How can a small protein grip a surface that is partly charged and partly greasy? The ParE toxin, from the parDE type II toxin-antitoxin system of Chitinophaga, offers helices studded with carboxylates and lysines, with tyrosines and aliphatic side chains among them and a strand alongside. A binder must cover the nonpolar patches while compensating the polar groups that it takes out of water.

The target sequence: MSYTIAYQKVAIEEYELAIDWYAERSEQAAENLVIAIKEKLDLLRTEPDRYRKTYRQFREVALKKYPYSIVYFINEADKMVIITSIYHHKRSPLNKYKKK

The starting binder, a miniprotein of 67 residues: DALEELRNEGRNFIRRASKTGASYKDKKAFLEFFEPRFRKVAPRKGMSPRRVRIAIDVFRQFFRAAL

The two are predicted to dock like this:
Amino acid sequence: MSYTIAYQKVAIEEYELAIDWYAERSEQAAENLVIAIKEKLDLLRTEPDRYRKTYRQFREVALKKYPYSIVYFINEADKMVIITSIYHHKRSPLNKYKKK
Amino acid sequence: DALEELRNEGRNFIRRASKTGASYKDKKAFLEFFEPRFRKVAPRKGMSPRRVRIAIDVFRQFFRAAL
């Protein structure tokens, strides 16, 4: 049985911002970023507990060729993976672990 | 800006659908509404055809993952 992926508003905005940034510089790099994120999201749909917790209930998976991580938590009761951030590694961690 | 408003409308729908459990049919109907609108608006704001396709693929990921 697979998990449903859901997104907090901030994560949607961060993903769009990252894609826009790369698309202005290299459309190929932006396409590769979309593919990289999709591959991780597909893995999270079936194995969301594959990546260990990094802070409280939050888990994260780094993208191999990009300076971003997908930050998420699991709502096991509803079988959901909640994506809270597409986090750029050079940003301040003050807002990294937010629900909403 | 019509493009930013359209993107914000899509983001708000995805967020609400994730929280309230909007039906599969409702999510699909919104995607079918959003995509033609984005294909019409974004080129008028200067997006290349390739960049339009990339943005649509990102939005489809949001709906496919939520469905």

All structures and binding effects described here come from computation rather than measurement. The binder meets the target mainly through its first and third helices. Each variant is built on and compared with the working design, the best so far, which is initially the starting binder.

What happens with Ser18→Thr + Gln61→Phe, in the first and third helices respectively? Computed binding drops sharply. Ser18 rests against target Ala6, while Gln61 hydrogen-bonds to target Tyr15 and the backbone of Val34. Phenylalanine cannot make those bonds and threonine adds a branch beside the strand, but the variant has no reliable placement on the target, so neither edit can be singled out.

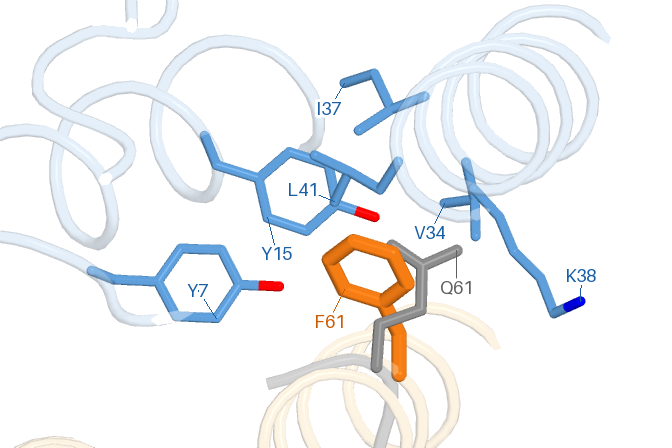
Gln61→Phe near target Tyr15, Val34 and Lys38, with the old side chain gray, the new one orange and target residues blue. Only one of the repeated predictions is pictured each time, with dashes for its possible hydrogen bonds; some don't hold up in repeat predictions, and the text doesn't count them.

How does the binder respond to Arg7→Glu + Arg11→Pro + Arg15→Leu + Ala66→Tyr? The calculation strongly disfavors the set and finds no dependable pose. In the working design, Arg7 and Arg11 form salt bridges with target Asp20 and Glu16, Arg15 lies against target Lys9, and Ala66 grazes target Ile5. Reversing one charge and putting proline into the first helix are both plausible causes.

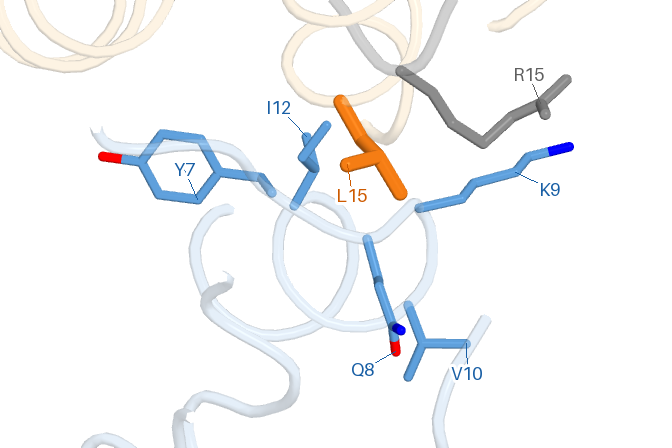
Arg15→Leu, overlaid on the working design's pose, near target Gln8, Lys9 and Ile12.

What about Asn8→Ser + Phe62→Tyr? The pair is predicted to weaken binding. Binder position 8 has no consistent contact in either form, and Tyr62, in the third helix, touches the same target Tyr7, Ile12 and Tyr15 as phenylalanine. Binder Val58 loses target Ile19, though contacts appear elsewhere. The added hydroxyl may suit this largely nonpolar patch poorly.

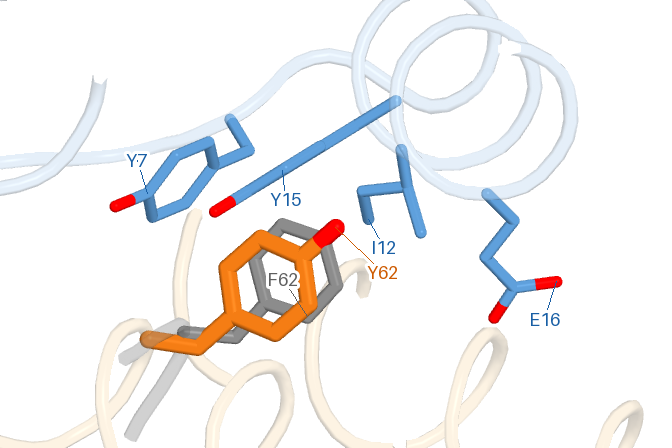
Phe62→Tyr among target Tyr7, Ile12 and Tyr15.

Where does Gln61→Ile alone lead? Computed binding goes down. Isoleucine lies against target Val34 and Lys38 but gives up glutamine's hydrogen bonds to target Tyr15 and the Val34 backbone. In this setting, the nonpolar contact apparently fails to repay that loss.

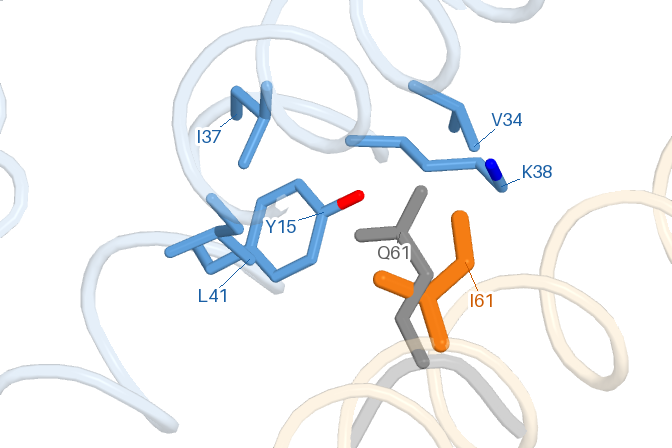
Gln61→Ile beside target Tyr15, Val34 and Lys38.

And what does Ser18→Gln do in the first helix? It is predicted to strengthen binding, and this variant becomes the working design. Serine touched only target Ala6, whereas glutamine also reaches Tyr7 and hydrogen-bonds to its backbone. A longer, neutral amide seems well suited to the exposed backbone of a strand.

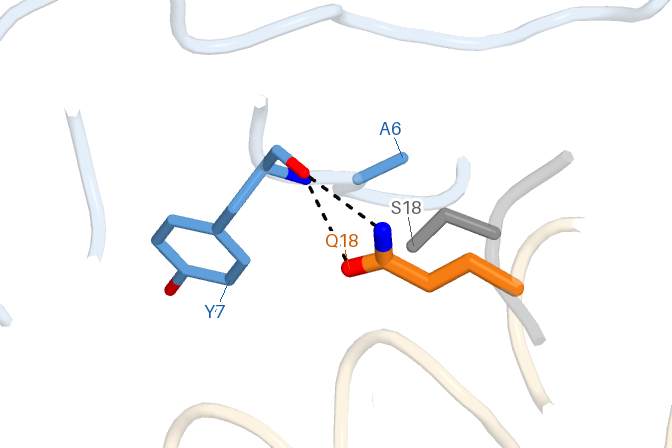
Ser18→Gln beside target Ala6 and Tyr7.

What follows from Arg51→Met + Arg53→Gln + Ile54→Ala + Phe62→Val, all in the third helix? Computed binding falls steeply, with no trustworthy pose. The edits remove the salt bridges from Arg51 to target Asp20 and Glu24 and from Arg53 to target Glu31. They also shrink Ile54, which lay against target Glu27 and Glu31, and Phe62. The blame cannot be divided among them.

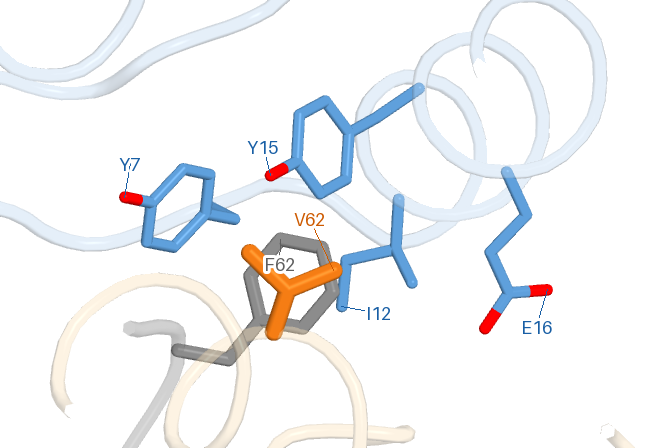
Phe62→Val near target Tyr7, Ile12 and Tyr15.

What if the edits are Phe62→Val + Ala65→Ser? The calculation favors this pair, and both are carried forward. Valine still touches target Tyr7, Ile12 and Tyr15, so that patch does not require a ring. Ser65 lies against target Tyr7, where alanine touched Ile5. In the first helix, Asn8 gains a hydrogen bond to target Lys9 and Arg11 a salt bridge to target Glu13, suggesting that the whole binder settles a little differently.

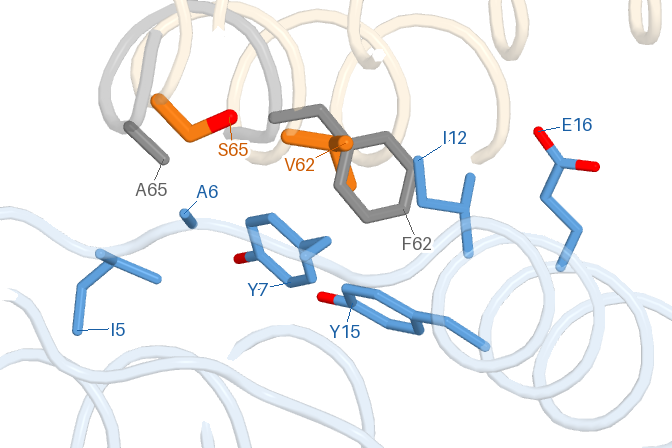
Phe62→Val + Ala65→Ser with target Ile5, Tyr7, Ile12 and Tyr15.

How does Ile14→Val + Arg15→Asp + Asp57→Gln + Val58→Ala fare? Computed binding goes up, and all four edits join the working design. Val14 sits against target Ile12, which isoleucine only grazed. Asp15 gives up arginine's bond to the target Tyr7 backbone but stays beside Lys9, where a negative charge should be more welcome. In the third helix, Gln57 reaches target Val34, where aspartate had no lasting contact, and Ala58 keeps target Tyr15 while releasing Ile19. No edit can claim the gain alone.

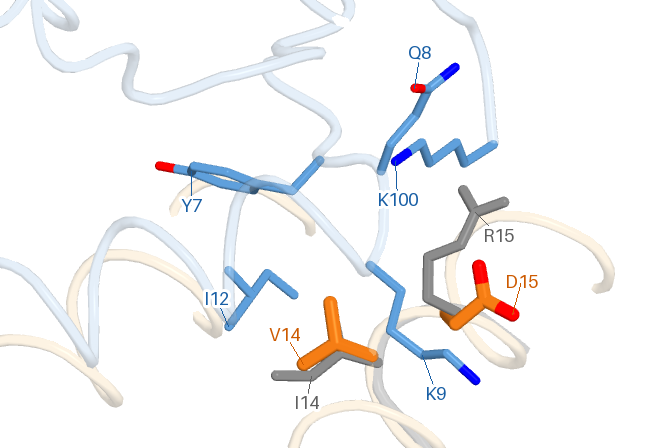
Arg15→Asp + Ile14→Val near target Gln8, Lys9 and Ile12.

What comes of Pro36→Lys + Gln61→Ile on this background? The pair is predicted to strengthen binding and is kept. Position 36, in the second helix, has no stable target contact either way. Ile61 again sacrifices glutamine's hydrogen bonds and now touches only target Lys38, but the Ala58 backbone gains a bond to target Tyr15, and Ser65 gains one to target Tyr7. These may compensate, or replacing proline may help the binder's own helix. An edit disfavored alone can thus belong to a favored variant once its surroundings change.

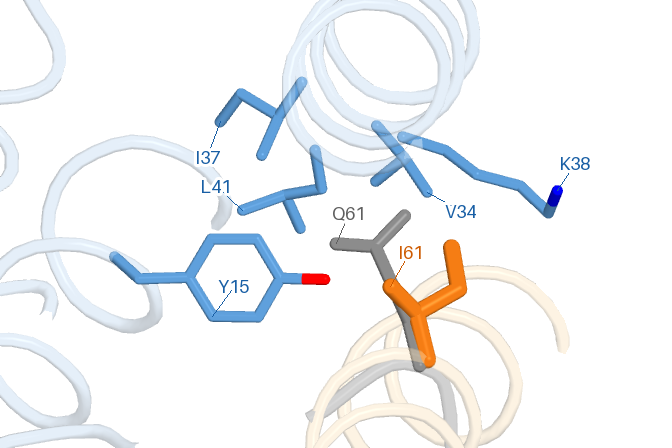
Gln61→Ile near target Tyr15, Lys38 and Leu41.

What difference does Gln18→Glu make? It is predicted to weaken binding greatly. Glutamate keeps both the contact with target Ala6 and the hydrogen bond to the Tyr7 backbone, so the contacts hardly explain the result. One possibility is the cost of pulling a carboxylate out of water with no positive partner.

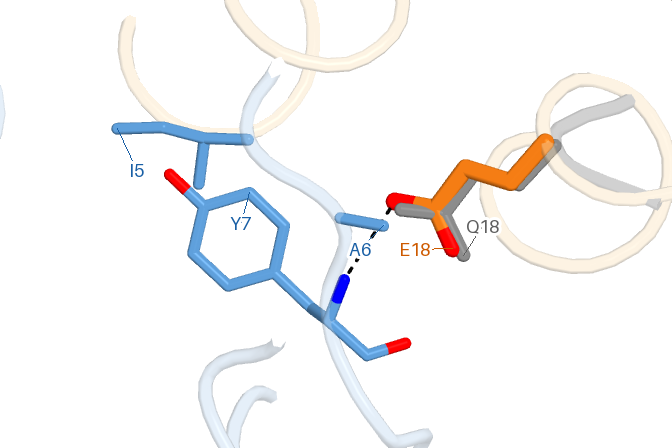
Gln18→Glu beside target Ile5, Ala6 and Tyr7.

How do the nonpolar side chains of Gln18→Phe + Ser65→Leu behave? They are heavily disfavored by the calculation. Phe18 touches target Ala6, Met80 and Ile82, while Leu65 touches target Ile5 and Leu41 and makes a backbone hydrogen bond with Ile5. Yet both positions lose their hydrogen bonds to target Tyr7, and the extra greasy contact seems a poor exchange.

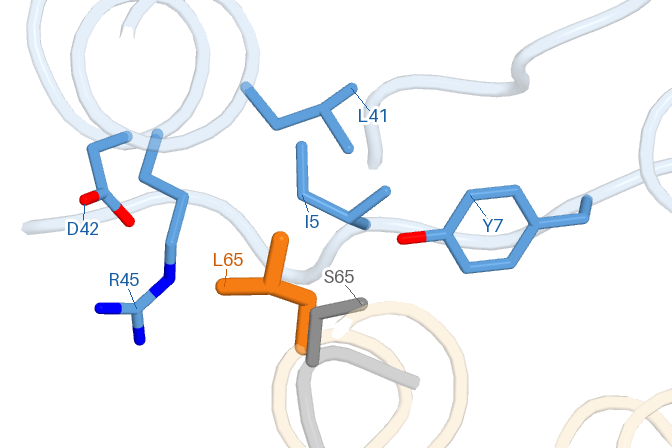
Ser65→Leu near target Ile5, Tyr7 and Leu41.

What about Gln18→Leu + Ala66→Leu? Computed binding goes far down. Leu18 retains target Ala6 but cannot bond to the Tyr7 backbone. Near the binder's end, Leu66 loses the contact alanine had with target Tyr7, and Ser65 loses its bond to that residue too. Loosening around this tyrosine is a plausible cause.

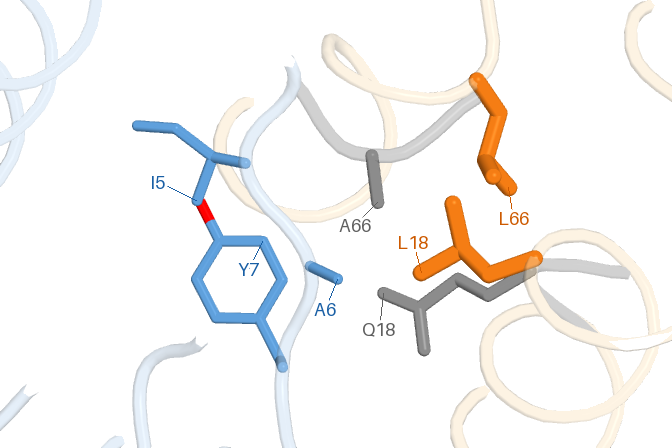
Gln18→Leu + Ala66→Leu with target Ile5, Ala6 and Tyr7.

Does Asp15→Glu + Gln57→Lys matter? Yes, the calculation disfavors it. The longer Glu15 only brushes target Lys9, against which aspartate rested, while Lys57 keeps glutamine's contact with target Val34. A poorer fit at position 15 or a charge beside a nonpolar residue at position 57 could be responsible.

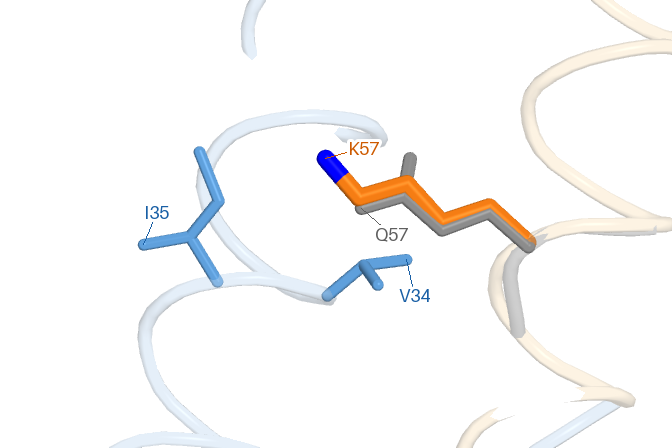
Gln57→Lys near target Val34 and Ile35.

What is the effect of Arg7→Lys + Arg50→Leu? Computed binding declines markedly. Lys7 preserves the salt bridge to target Asp20. Leu50, early in the third helix, still touches target Glu27 but loses arginine's hydrogen bond to Gln28 and salt bridge to Glu31. That makes position 50 the likelier culprit, although it is not edited alone.

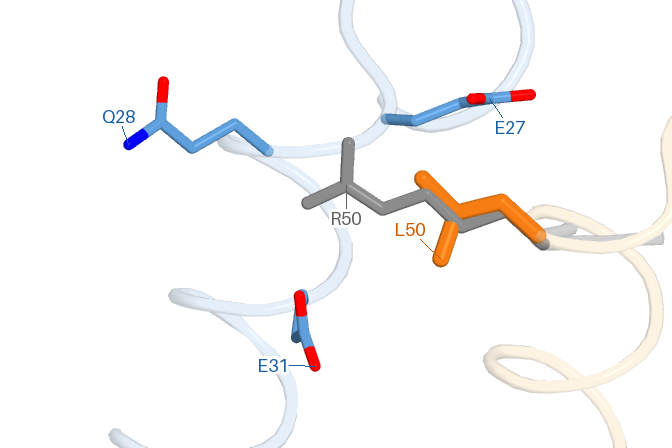
Arg50→Leu facing target Glu27, Gln28 and Glu31.

How does Arg7→Glu + Ile61→Ser turn out? The calculation disfavors it by a wide margin. Glu7 loses the salt bridge to target Asp20, as expected of a like charge. Ser61 merely skims target Lys38 and its neighbors, and the bonds from Ala58 and Ser65 to the target tyrosines disappear. Both helices seem to lose support.

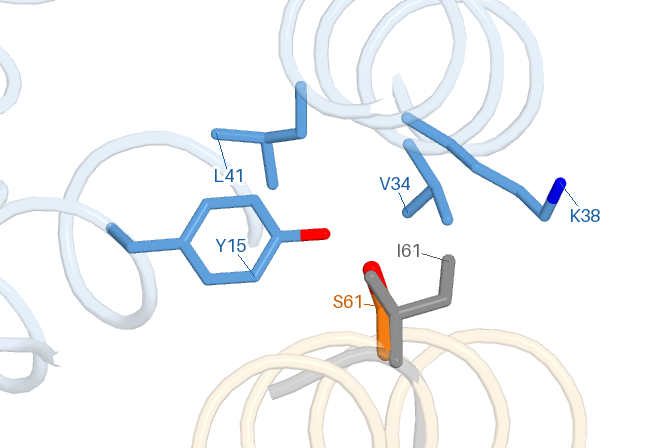
Ile61→Ser near target Tyr15, Lys38 and Leu41.

What happens when Ile54→Thr + Ile61→Val trims two side chains? Computed binding is essentially unchanged, and the working design stays as it is. Thr54 keeps target Ala30 and Glu31 while releasing Glu27, which gains a salt bridge from binder Arg50. Val61 still touches target Lys38. Both replacements retain isoleucine's branched shape, which may be why they are tolerated together.

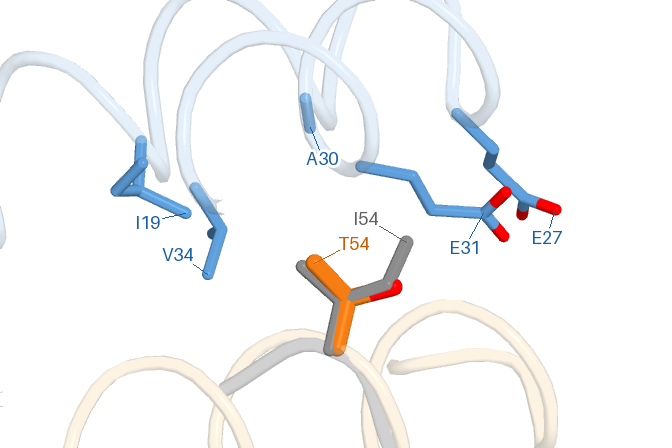
Ile54→Thr near target Glu27, Ala30 and Glu31.

And Gln18→Leu + Ala58→Val? A large weakening of binding is predicted. Leu18 again lacks the bond to the target Tyr7 backbone. Val58 regains target Ile19 but loses the backbone hydrogen bond to Tyr15, while binder Ile61 leaves target Lys38 and Ser65 loses its bond to target Tyr7. The larger valine may displace the third helix, though the edit at position 18 could suffice.

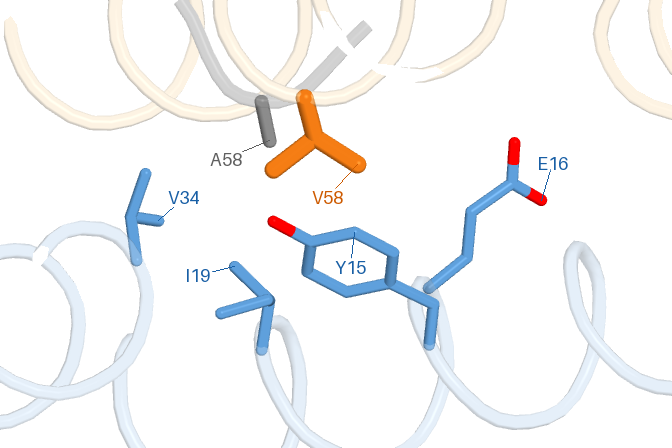
Ala58→Val near target Tyr15, Ile19 and Val34.

What does Ile54→Glu do by itself? Computed binding plunges, and no convincing pose remains. Isoleucine lies against target Glu27, Ala30 and Glu31, so glutamate would put a negative charge between two others. Since neutral threonine is tolerated in the earlier pair, repulsion is a better explanation than polarity alone.

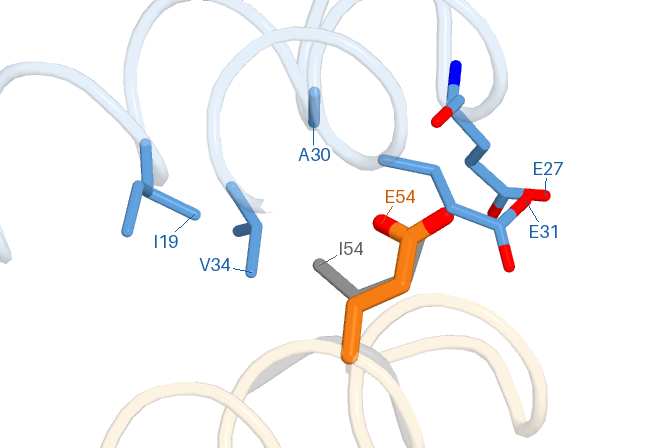
Ile54→Glu, overlaid on the working design's pose, near target Glu27, Ala30 and Glu31.

Where does Arg11→Ile + Gln57→Leu leave the binder? It is strongly disfavored by the calculation. Ile11 touches target Lys9, Ile12 and Glu16 but cannot replace arginine's salt bridges to Glu13 and Glu16. Leu57 keeps the contact with target Val34. The lost charge pairing is the more evident explanation, though the two edits are not separated.

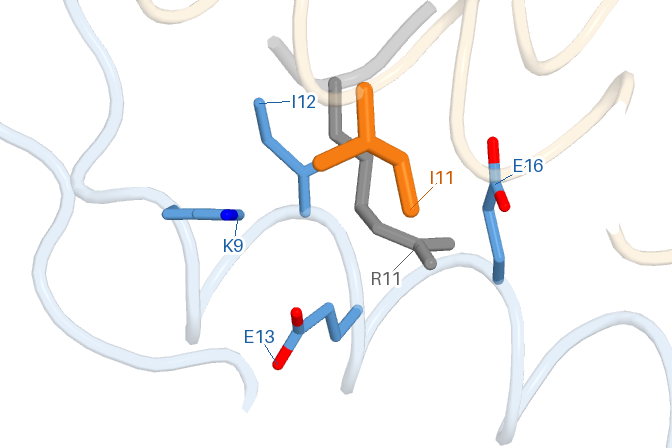
Arg11→Ile near target Lys9, Ile12, Glu13 and Glu16.

The best design overall is therefore the one reached with Pro36→Lys + Gln61→Ile, which also carries Ile14→Val + Arg15→Asp + Ser18→Gln + Asp57→Gln + Val58→Ala + Phe62→Val + Ala65→Ser. Its interface is modelled with confidence, and its predicted binding is far stronger than the starting binder's.

Its sequence: DALEELRNEGRNFVDRAQKTGASYKDKKAFLEFFEKRFRKVAPRKGMSPRRVRIAIQAFRIVFRSAL

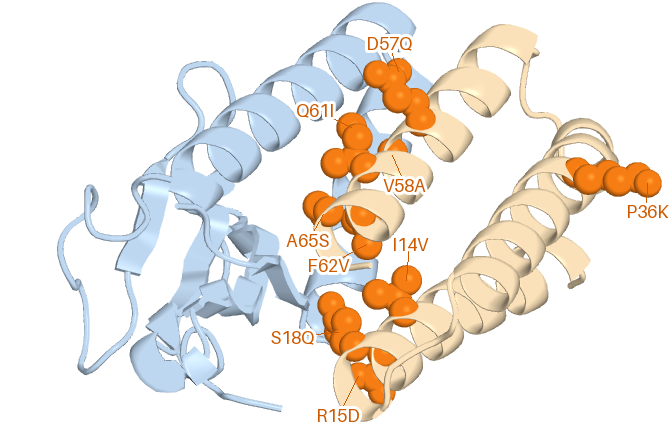
The whole final complex, with the target pale blue, the binder pale orange and side chains that differ from the start as orange spheres.

So what does this target want from a binder? Along its acidic helices, the predictions favor positive side chains: binder Arg7 facing target Asp20, Arg11 facing Glu13 and Glu16, Arg50 facing Glu31, and Arg51 facing Glu24. Binder position 54, among the target's glutamates, is best kept uncharged, with isoleucine or perhaps threonine.

At the strand, the predictions favor a neutral glutamine at binder position 18, bonded to the target Tyr7 backbone. Around target Tyr7, Ile12, Tyr15 and Lys38 they favor compact binder residues: Val14, Ala58, Val62, Ser65 and Ala66, with isoleucine or valine at 61 once those neighbors are in place. Binder Asp15 beside target Lys9 and Gln57 against target Val34 complete the set. Most of these preferences come from combined edits and may depend on one another.

The clearest things to avoid are glutamate at binder positions 18 and 54, each strongly disfavored alone. The predictions also argue against reversing or removing the interface's positive charges, and against trading the hydrogen bonds to target Tyr7 for nonpolar bulk.